# A nanobody on the strand and helix of an autophagy-related protein

The starting design is a 125-residue nanobody that lays its CDR3 along a strand of a eukaryotic autophagy-related protein and rests CDR1 and CDR2 against a neighbouring helix.

Target: MAKSSFKQEHDLEKRRAEASRIREKYTDRIPVIVEKAERSDIPNIDKKKYLVPADLTVGQFVYVIRKRIKLSAEKAIFIFVDNVLPPTGAIMSSIYDEKKDEDGFLYVTYSGENTFGDLNLV

Starting binder: QVQLVETGGGLVQPGGSLRLSCTASGFTIGTSIMNWVRQAPGKGLEWLSGIIGPGGMTYYADSVKGRFTISRDNAKNTLYLQMNSLQPDDTAVYFCAKLVITESDDIITARYDIWGQGTQVTVSS

Every structure, gain, loss and tie described here is a computed estimate, not a measurement. Numbering runs sequentially along each chain rather than by an antibody scheme.

Binder I108 and A110 pair with the target's strand through backbone hydrogen bonds, while binder E103 and D106 form salt bridges to target K47. On the helix, target Q60 and Y63 meet a cluster that includes binder I33, N35 and I52.

## CDR3 and CDR1 across the two surfaces

The first mutant, L99P, is predicted to bind more loosely than the starting design. Binder L99 lies against target P53 and L56, whereas the proline mutant cannot be placed reliably. Proline may distort the base of CDR3 as well as remove packing.

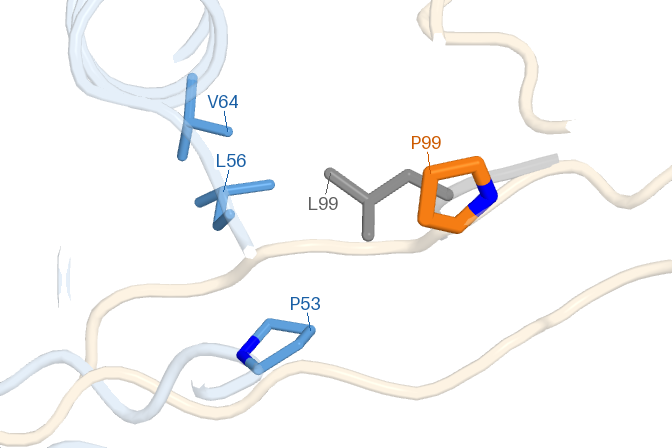
L99P laid onto the earlier pose near target P53, L56 and V64, with the old side chain gray, the new one orange and target residues blue. These views use one predicted model apiece and draw its polar contacts as dashes; the text counts only contacts that most of the models share.

The mutant carrying T31S and L99F is expected to bind about as tightly as the running best, still the starting design. Binder F99 reaches target L56, Y63 and V64, but position 31 loses its backbone hydrogen bond to Y63. The pose shifts, and binder I33, N35 and I52 leave target Q60. Gains and losses may cancel, and neither change is kept.

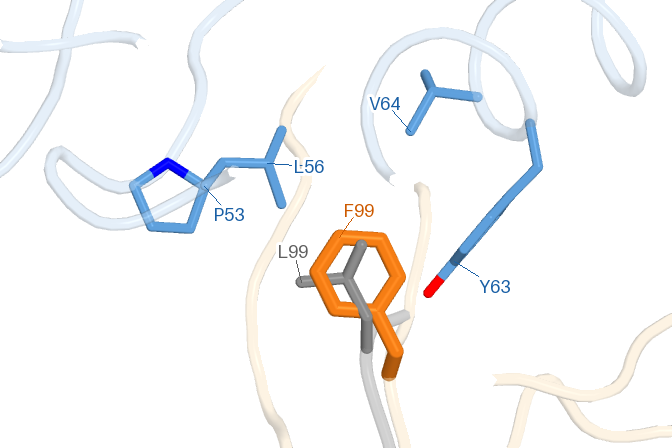
L99F beside target P53, L56, Y63 and V64.

With D105G, the modelled association improves, and the change is carried forward. Neither aspartate nor glycine does more than graze a target lysine, and binder D106 loses its salt bridge to target K47. The contacts do not explain the gain, though glycine may let the loop bend more easily.

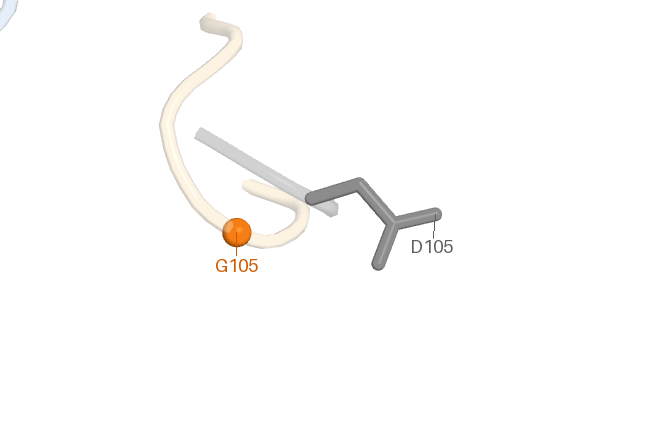
D105G, with no target residue close enough to be drawn.

With T31E in place, the binder is predicted to outperform the running best, and replaces it. A backbone hydrogen bond to target Y63 gives way to glancing contact with Y63 and K67. Attraction to the lysine is plausible, although no salt bridge appears.

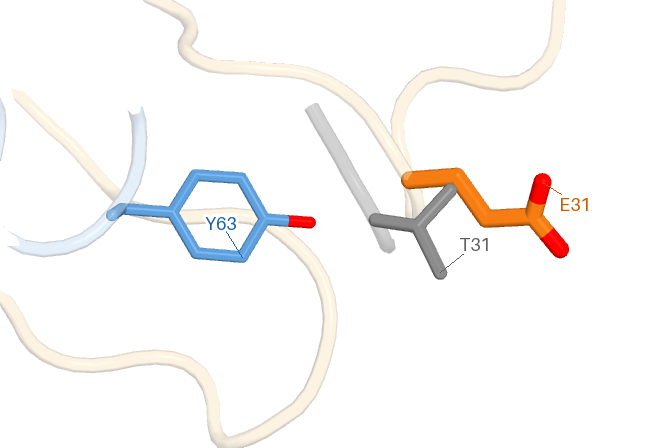
T31E next to target Y63.

## CDR2 at the helix, CDR3 at the strand

As for I52M, predicted binding suffers greatly. Binder I52 touches target Q60 and Y63, while methionine keeps only Y63. Binder P54 also leaves Y63, and binder Y112 loses its hydrogen bond to target D55. The compact, branched isoleucine probably seats CDR2 better than a flexible chain does.

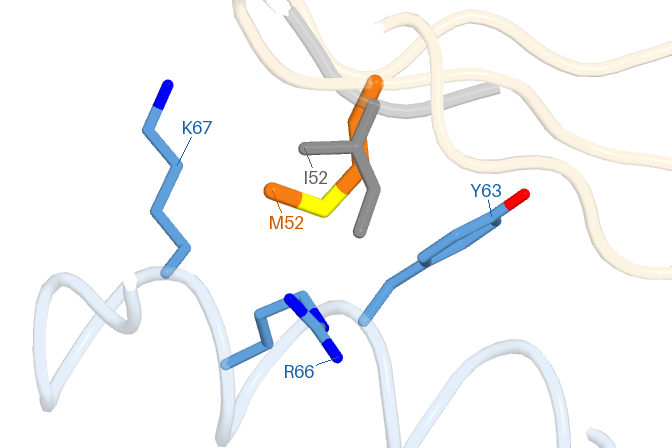
I52M near target Y63, R66 and K67, with the old binder laid onto the new pose.

T109Q together with Y112M gives a complex predicted to be looser than the running best. Binder Q109 retains contact with target L51. Binder M112, however, only brushes target D55, losing the tyrosine's hydrogen bond there and its packing against P53. That loss is a likely cause, but the changes are not tested separately.

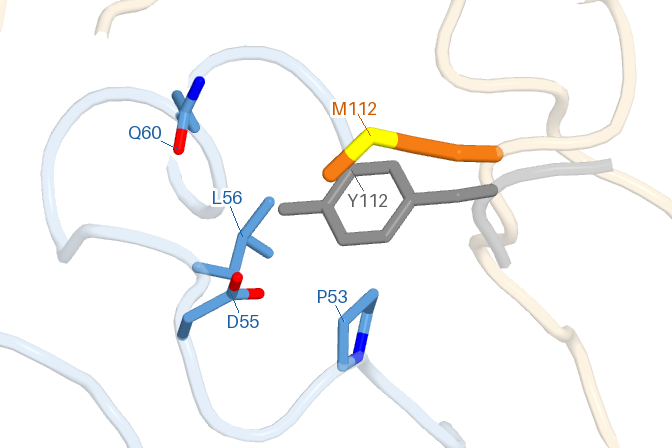
Y112M among target P53, D55, L56 and Q60.

The mutant with P54F and T109D is computed to bind about as tightly as the running best, and is set aside. Binder F54 extends from target Y63 to R66 and A73, and binder D109 trades target L51 for a salt bridge with R29. The loss of the hydrogen bond from binder Y112 to target D55 may help offset these additions.

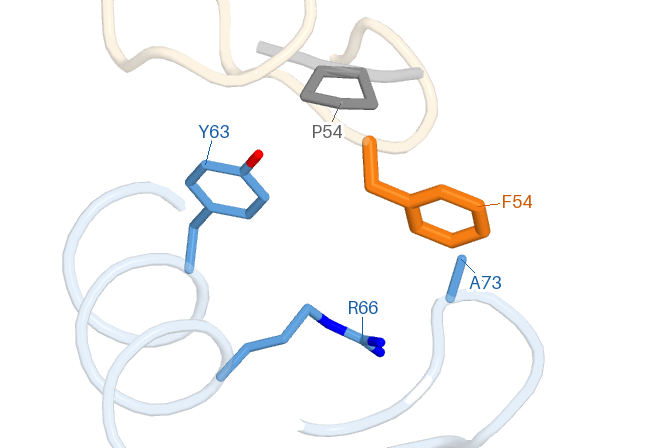
P54F beside target Y63, R66 and A73.

With G55Y and E103L, the predicted association improves, and both changes are carried forward. Where glycine makes no lasting contact, binder Y55 lies against target Y63, R66 and A73. Binder L103 exchanges salt bridges to target K47 and R68 for packing against Y50 and R68. Both changes may bury nonpolar surface, including the arginines' hydrocarbon stems, but neither can be credited alone. The pose also shifts: binder I33 and N35 leave target Q60, binder Y59 hydrogen-bonds to it, and binder M57 meets target G59.

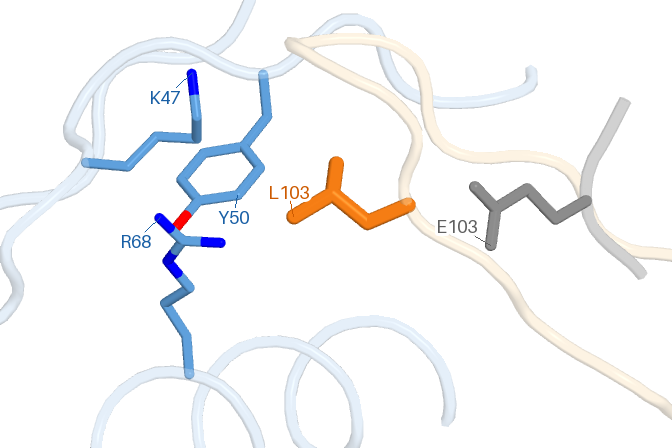
E103L near target K47, Y50 and R68, with the old binder laid onto the new pose.

## Hydrophobic positions in CDR3 and CDR1

With L103F in place, the binder is expected to underperform the running best. The ring keeps target R68 but exchanges Y50 for V64. Binder I108 loses target F61, and binder D106 loses the K47 salt bridge that the running best has regained. The larger side chain may displace the neighbouring stretch of loop.

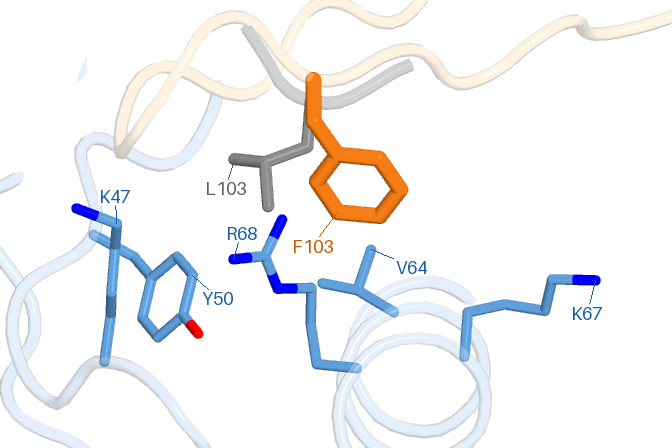
L103F among target K47, Y50, V64, K67 and R68.

In the case of I33W with I107M, modelled binding suffers heavily. Binder W33 stays on target Y63, and binder M107 adds target R29 to Y26 and L51. Yet the pose moves, taking binder Y55 off target Y63 and R66, and binder M57 off target G59. Tryptophan may crowd CDR2, although its effect is not isolated.

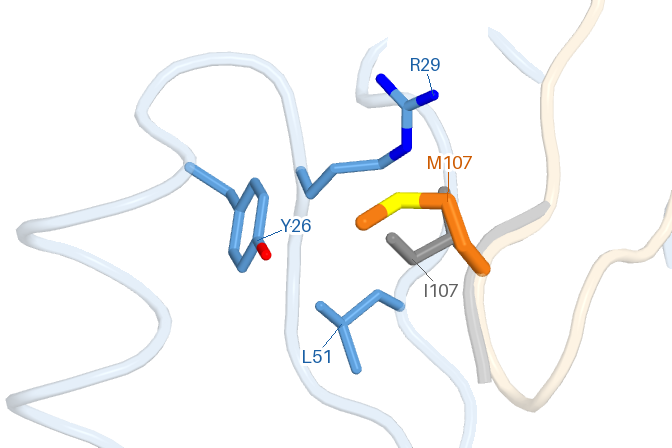
I107M beside target Y26, R29 and L51.

I108M is predicted to bind more loosely than the running best. Methionine preserves the backbone hydrogen bonds and the contacts with target Y50, P53, F61 and V64, even adding V52. Nearby, however, binder I107 loses target L51, and binder I101 moves from target Y63 to V64. Shape seems to matter more than reach in this hydrophobic pocket.

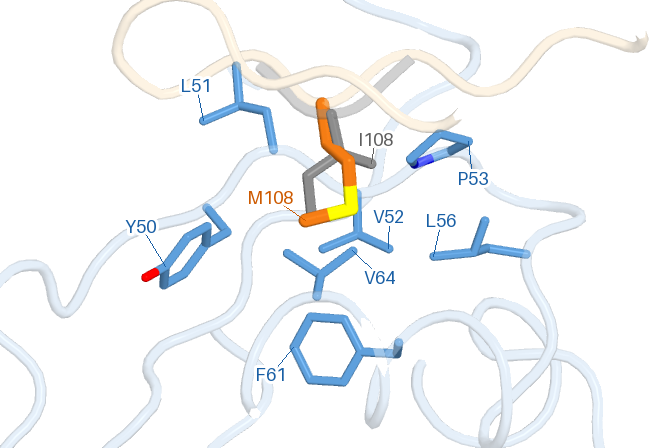
I108M among target residues including Y50, V52, P53, F61 and V64.

The I107K mutant is computed to bind less tightly than the running best. Lysine keeps target Y26 but leaves L51 for R29. It probably pays both for lost hydrophobic contact and for bringing a positive charge near an arginine.

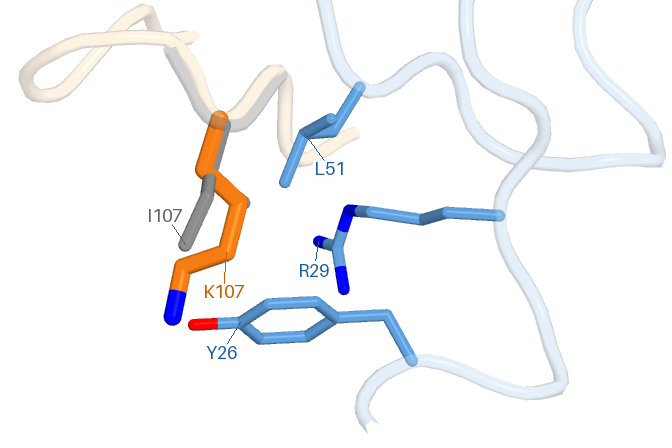
I107K next to target Y26, R29 and L51.

## Around the target's Y63

With Y55D, the predicted association deteriorates. Aspartate forms a salt bridge with target R66 but gives up the ring's packing against Y63, R66 and A73. An exposed charge pair apparently cannot replace that broad contact, which suggests that binder Y55 matters in its own right.

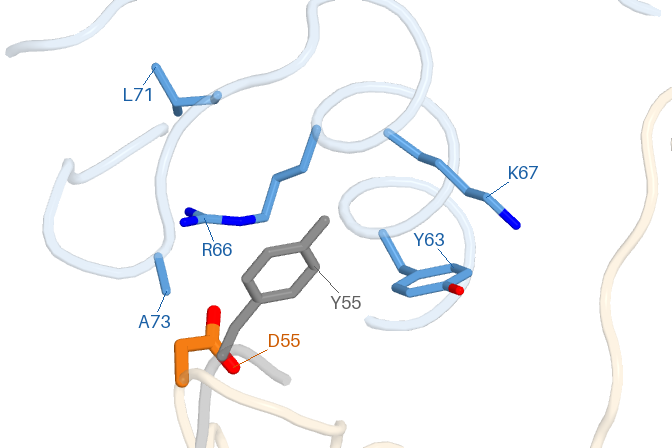
Y55D near target Y63, R66, K67, L71 and A73.

With M57H in place, the binder is predicted to fall short of the running best. Methionine lies against target G59, whereas histidine merely skims R66 and A73. Binder Y55 loses target Y63 and R66, and binder Y59 loses its hydrogen bond to target Q60. A pliable chain may fit the helix surface at this glycine better than a polar ring.

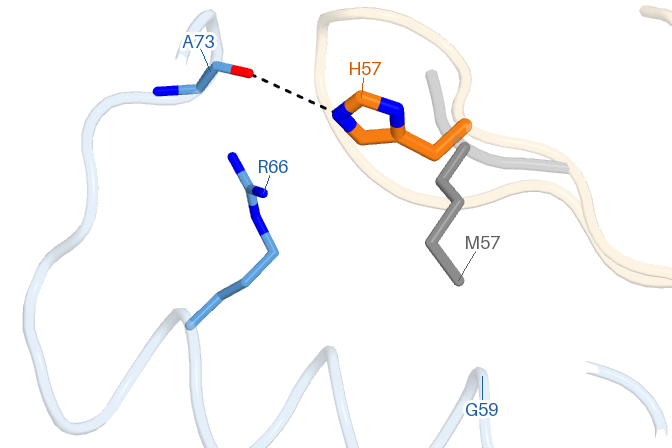
M57H beside target G59, R66 and A73.

As for I33F with Y112R, computed binding suffers severely. Binder position 112 has no stable contact before or after. Binder F33 touches target Q60 as well as Y63, but binder Y55 slips from Y63 and R66 toward target E74, and binder M57 leaves target G59. The resemblance to the mutant containing I33W suggests crowding at position 33, though both mutants carry a second change.

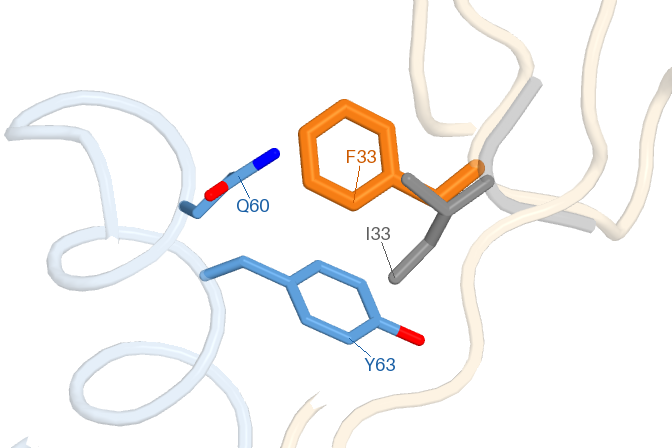
I33F next to target Q60 and Y63.

I52V is expected to make the complex looser than the running best. Valine still touches target Y63, but binder Y55, M57 and Y59 lose target Y63, G59 and T57, respectively. Together with I52M, this suggests that isoleucine's particular size and shape support the surrounding loop.

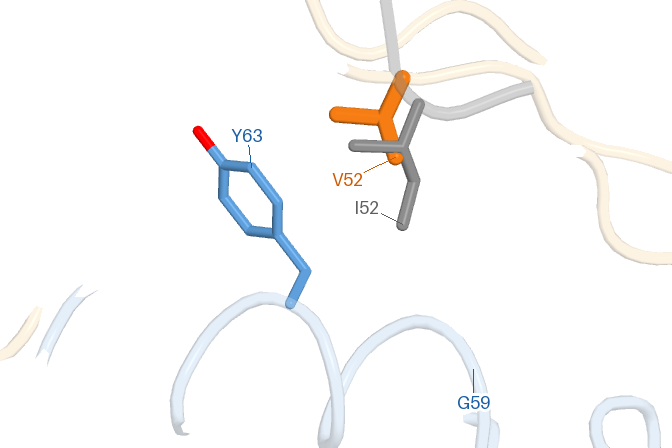
I52V near target G59 and Y63.

## The target's Q60 and paired lysines

The L99E mutant is predicted to bind far less tightly than the running best. Glutamate replaces packing against target Q60 with a hydrogen bond, while binder Y59 loses its own bond to Q60 and binder W47 leaves target G89. Partly burying a charge probably costs more than the new bond returns.

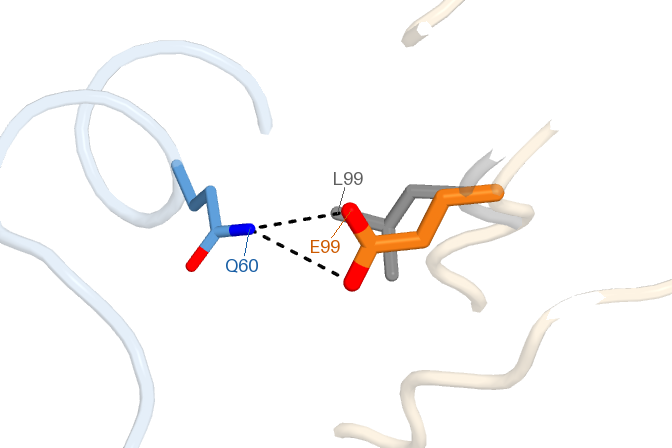
L99E beside target Q60.

With T58V and D106T, the modelled association deteriorates. Binder position 58 loses only a faint contact with target T88. Binder T106 keeps the backbone hydrogen bond to target L51 and rests against K49, but the salt bridges to K47 and K49 disappear. The missing charge is the likelier cause, although neither change is tested alone.

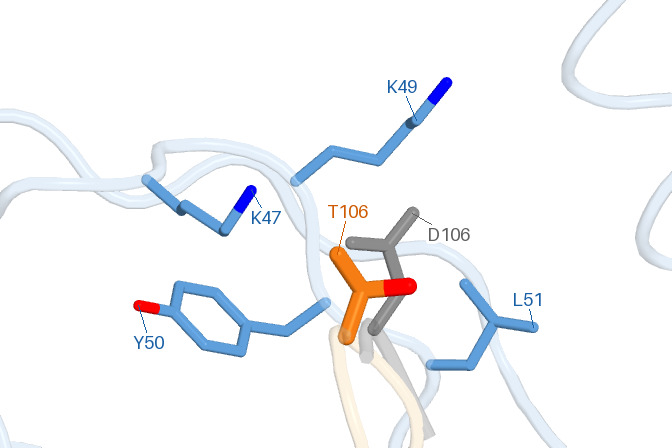
D106T among target K47, K49, Y50 and L51.

## The whole interface

The overall best design carries T31E, G55Y, E103L and D105G. It is predicted to bind far better than the starting design, with a confidently modelled interface.

Final binder: QVQLVETGGGLVQPGGSLRLSCTASGFTIGESIMNWVRQAPGKGLEWLSGIIGPYGMTYYADSVKGRFTISRDNAKNTLYLQMNSLQPDDTAVYFCAKLVITLSGDIITARYDIWGQGTQVTVSS

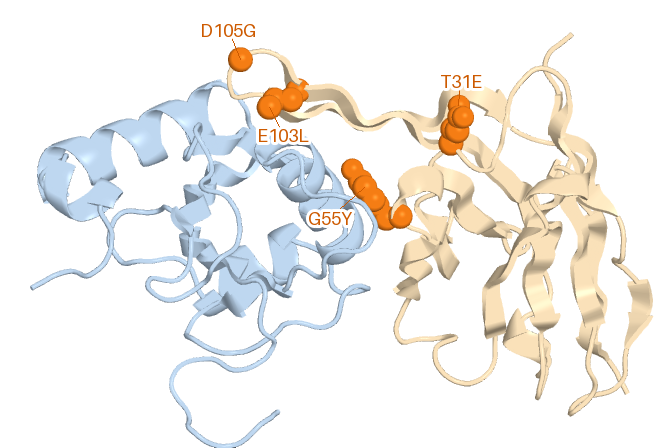
The final complex, with the target pale blue, the binder pale orange and the side chains that differ from the start as orange spheres.

Along the target's strand, the predictions favor a CDR3 that pairs with the backbone of L51. They prefer an acidic binder D106 beside target K47 and K49, and branched hydrophobic side chains nearby: binder L103 against target Y50 and R68, I107 against target Y26 and L51, and I108 in the pocket. Glycine is preferred to aspartate at binder position 105.

On the helix, they favor an aromatic binder Y55 across target Y63, R66 and A73, supported by binder I33, I52 and M57, with glutamate at position 31. Binder Y59 and a nonpolar L99 hold target Q60.

The predictions argue against proline or glutamate at binder position 99, lysine at 107, methionine at 52 or 108, valine at 52, phenylalanine at 103 and, less certainly, large rings at 33. On this surface, an added contact tends not to help when it unseats the residues around it.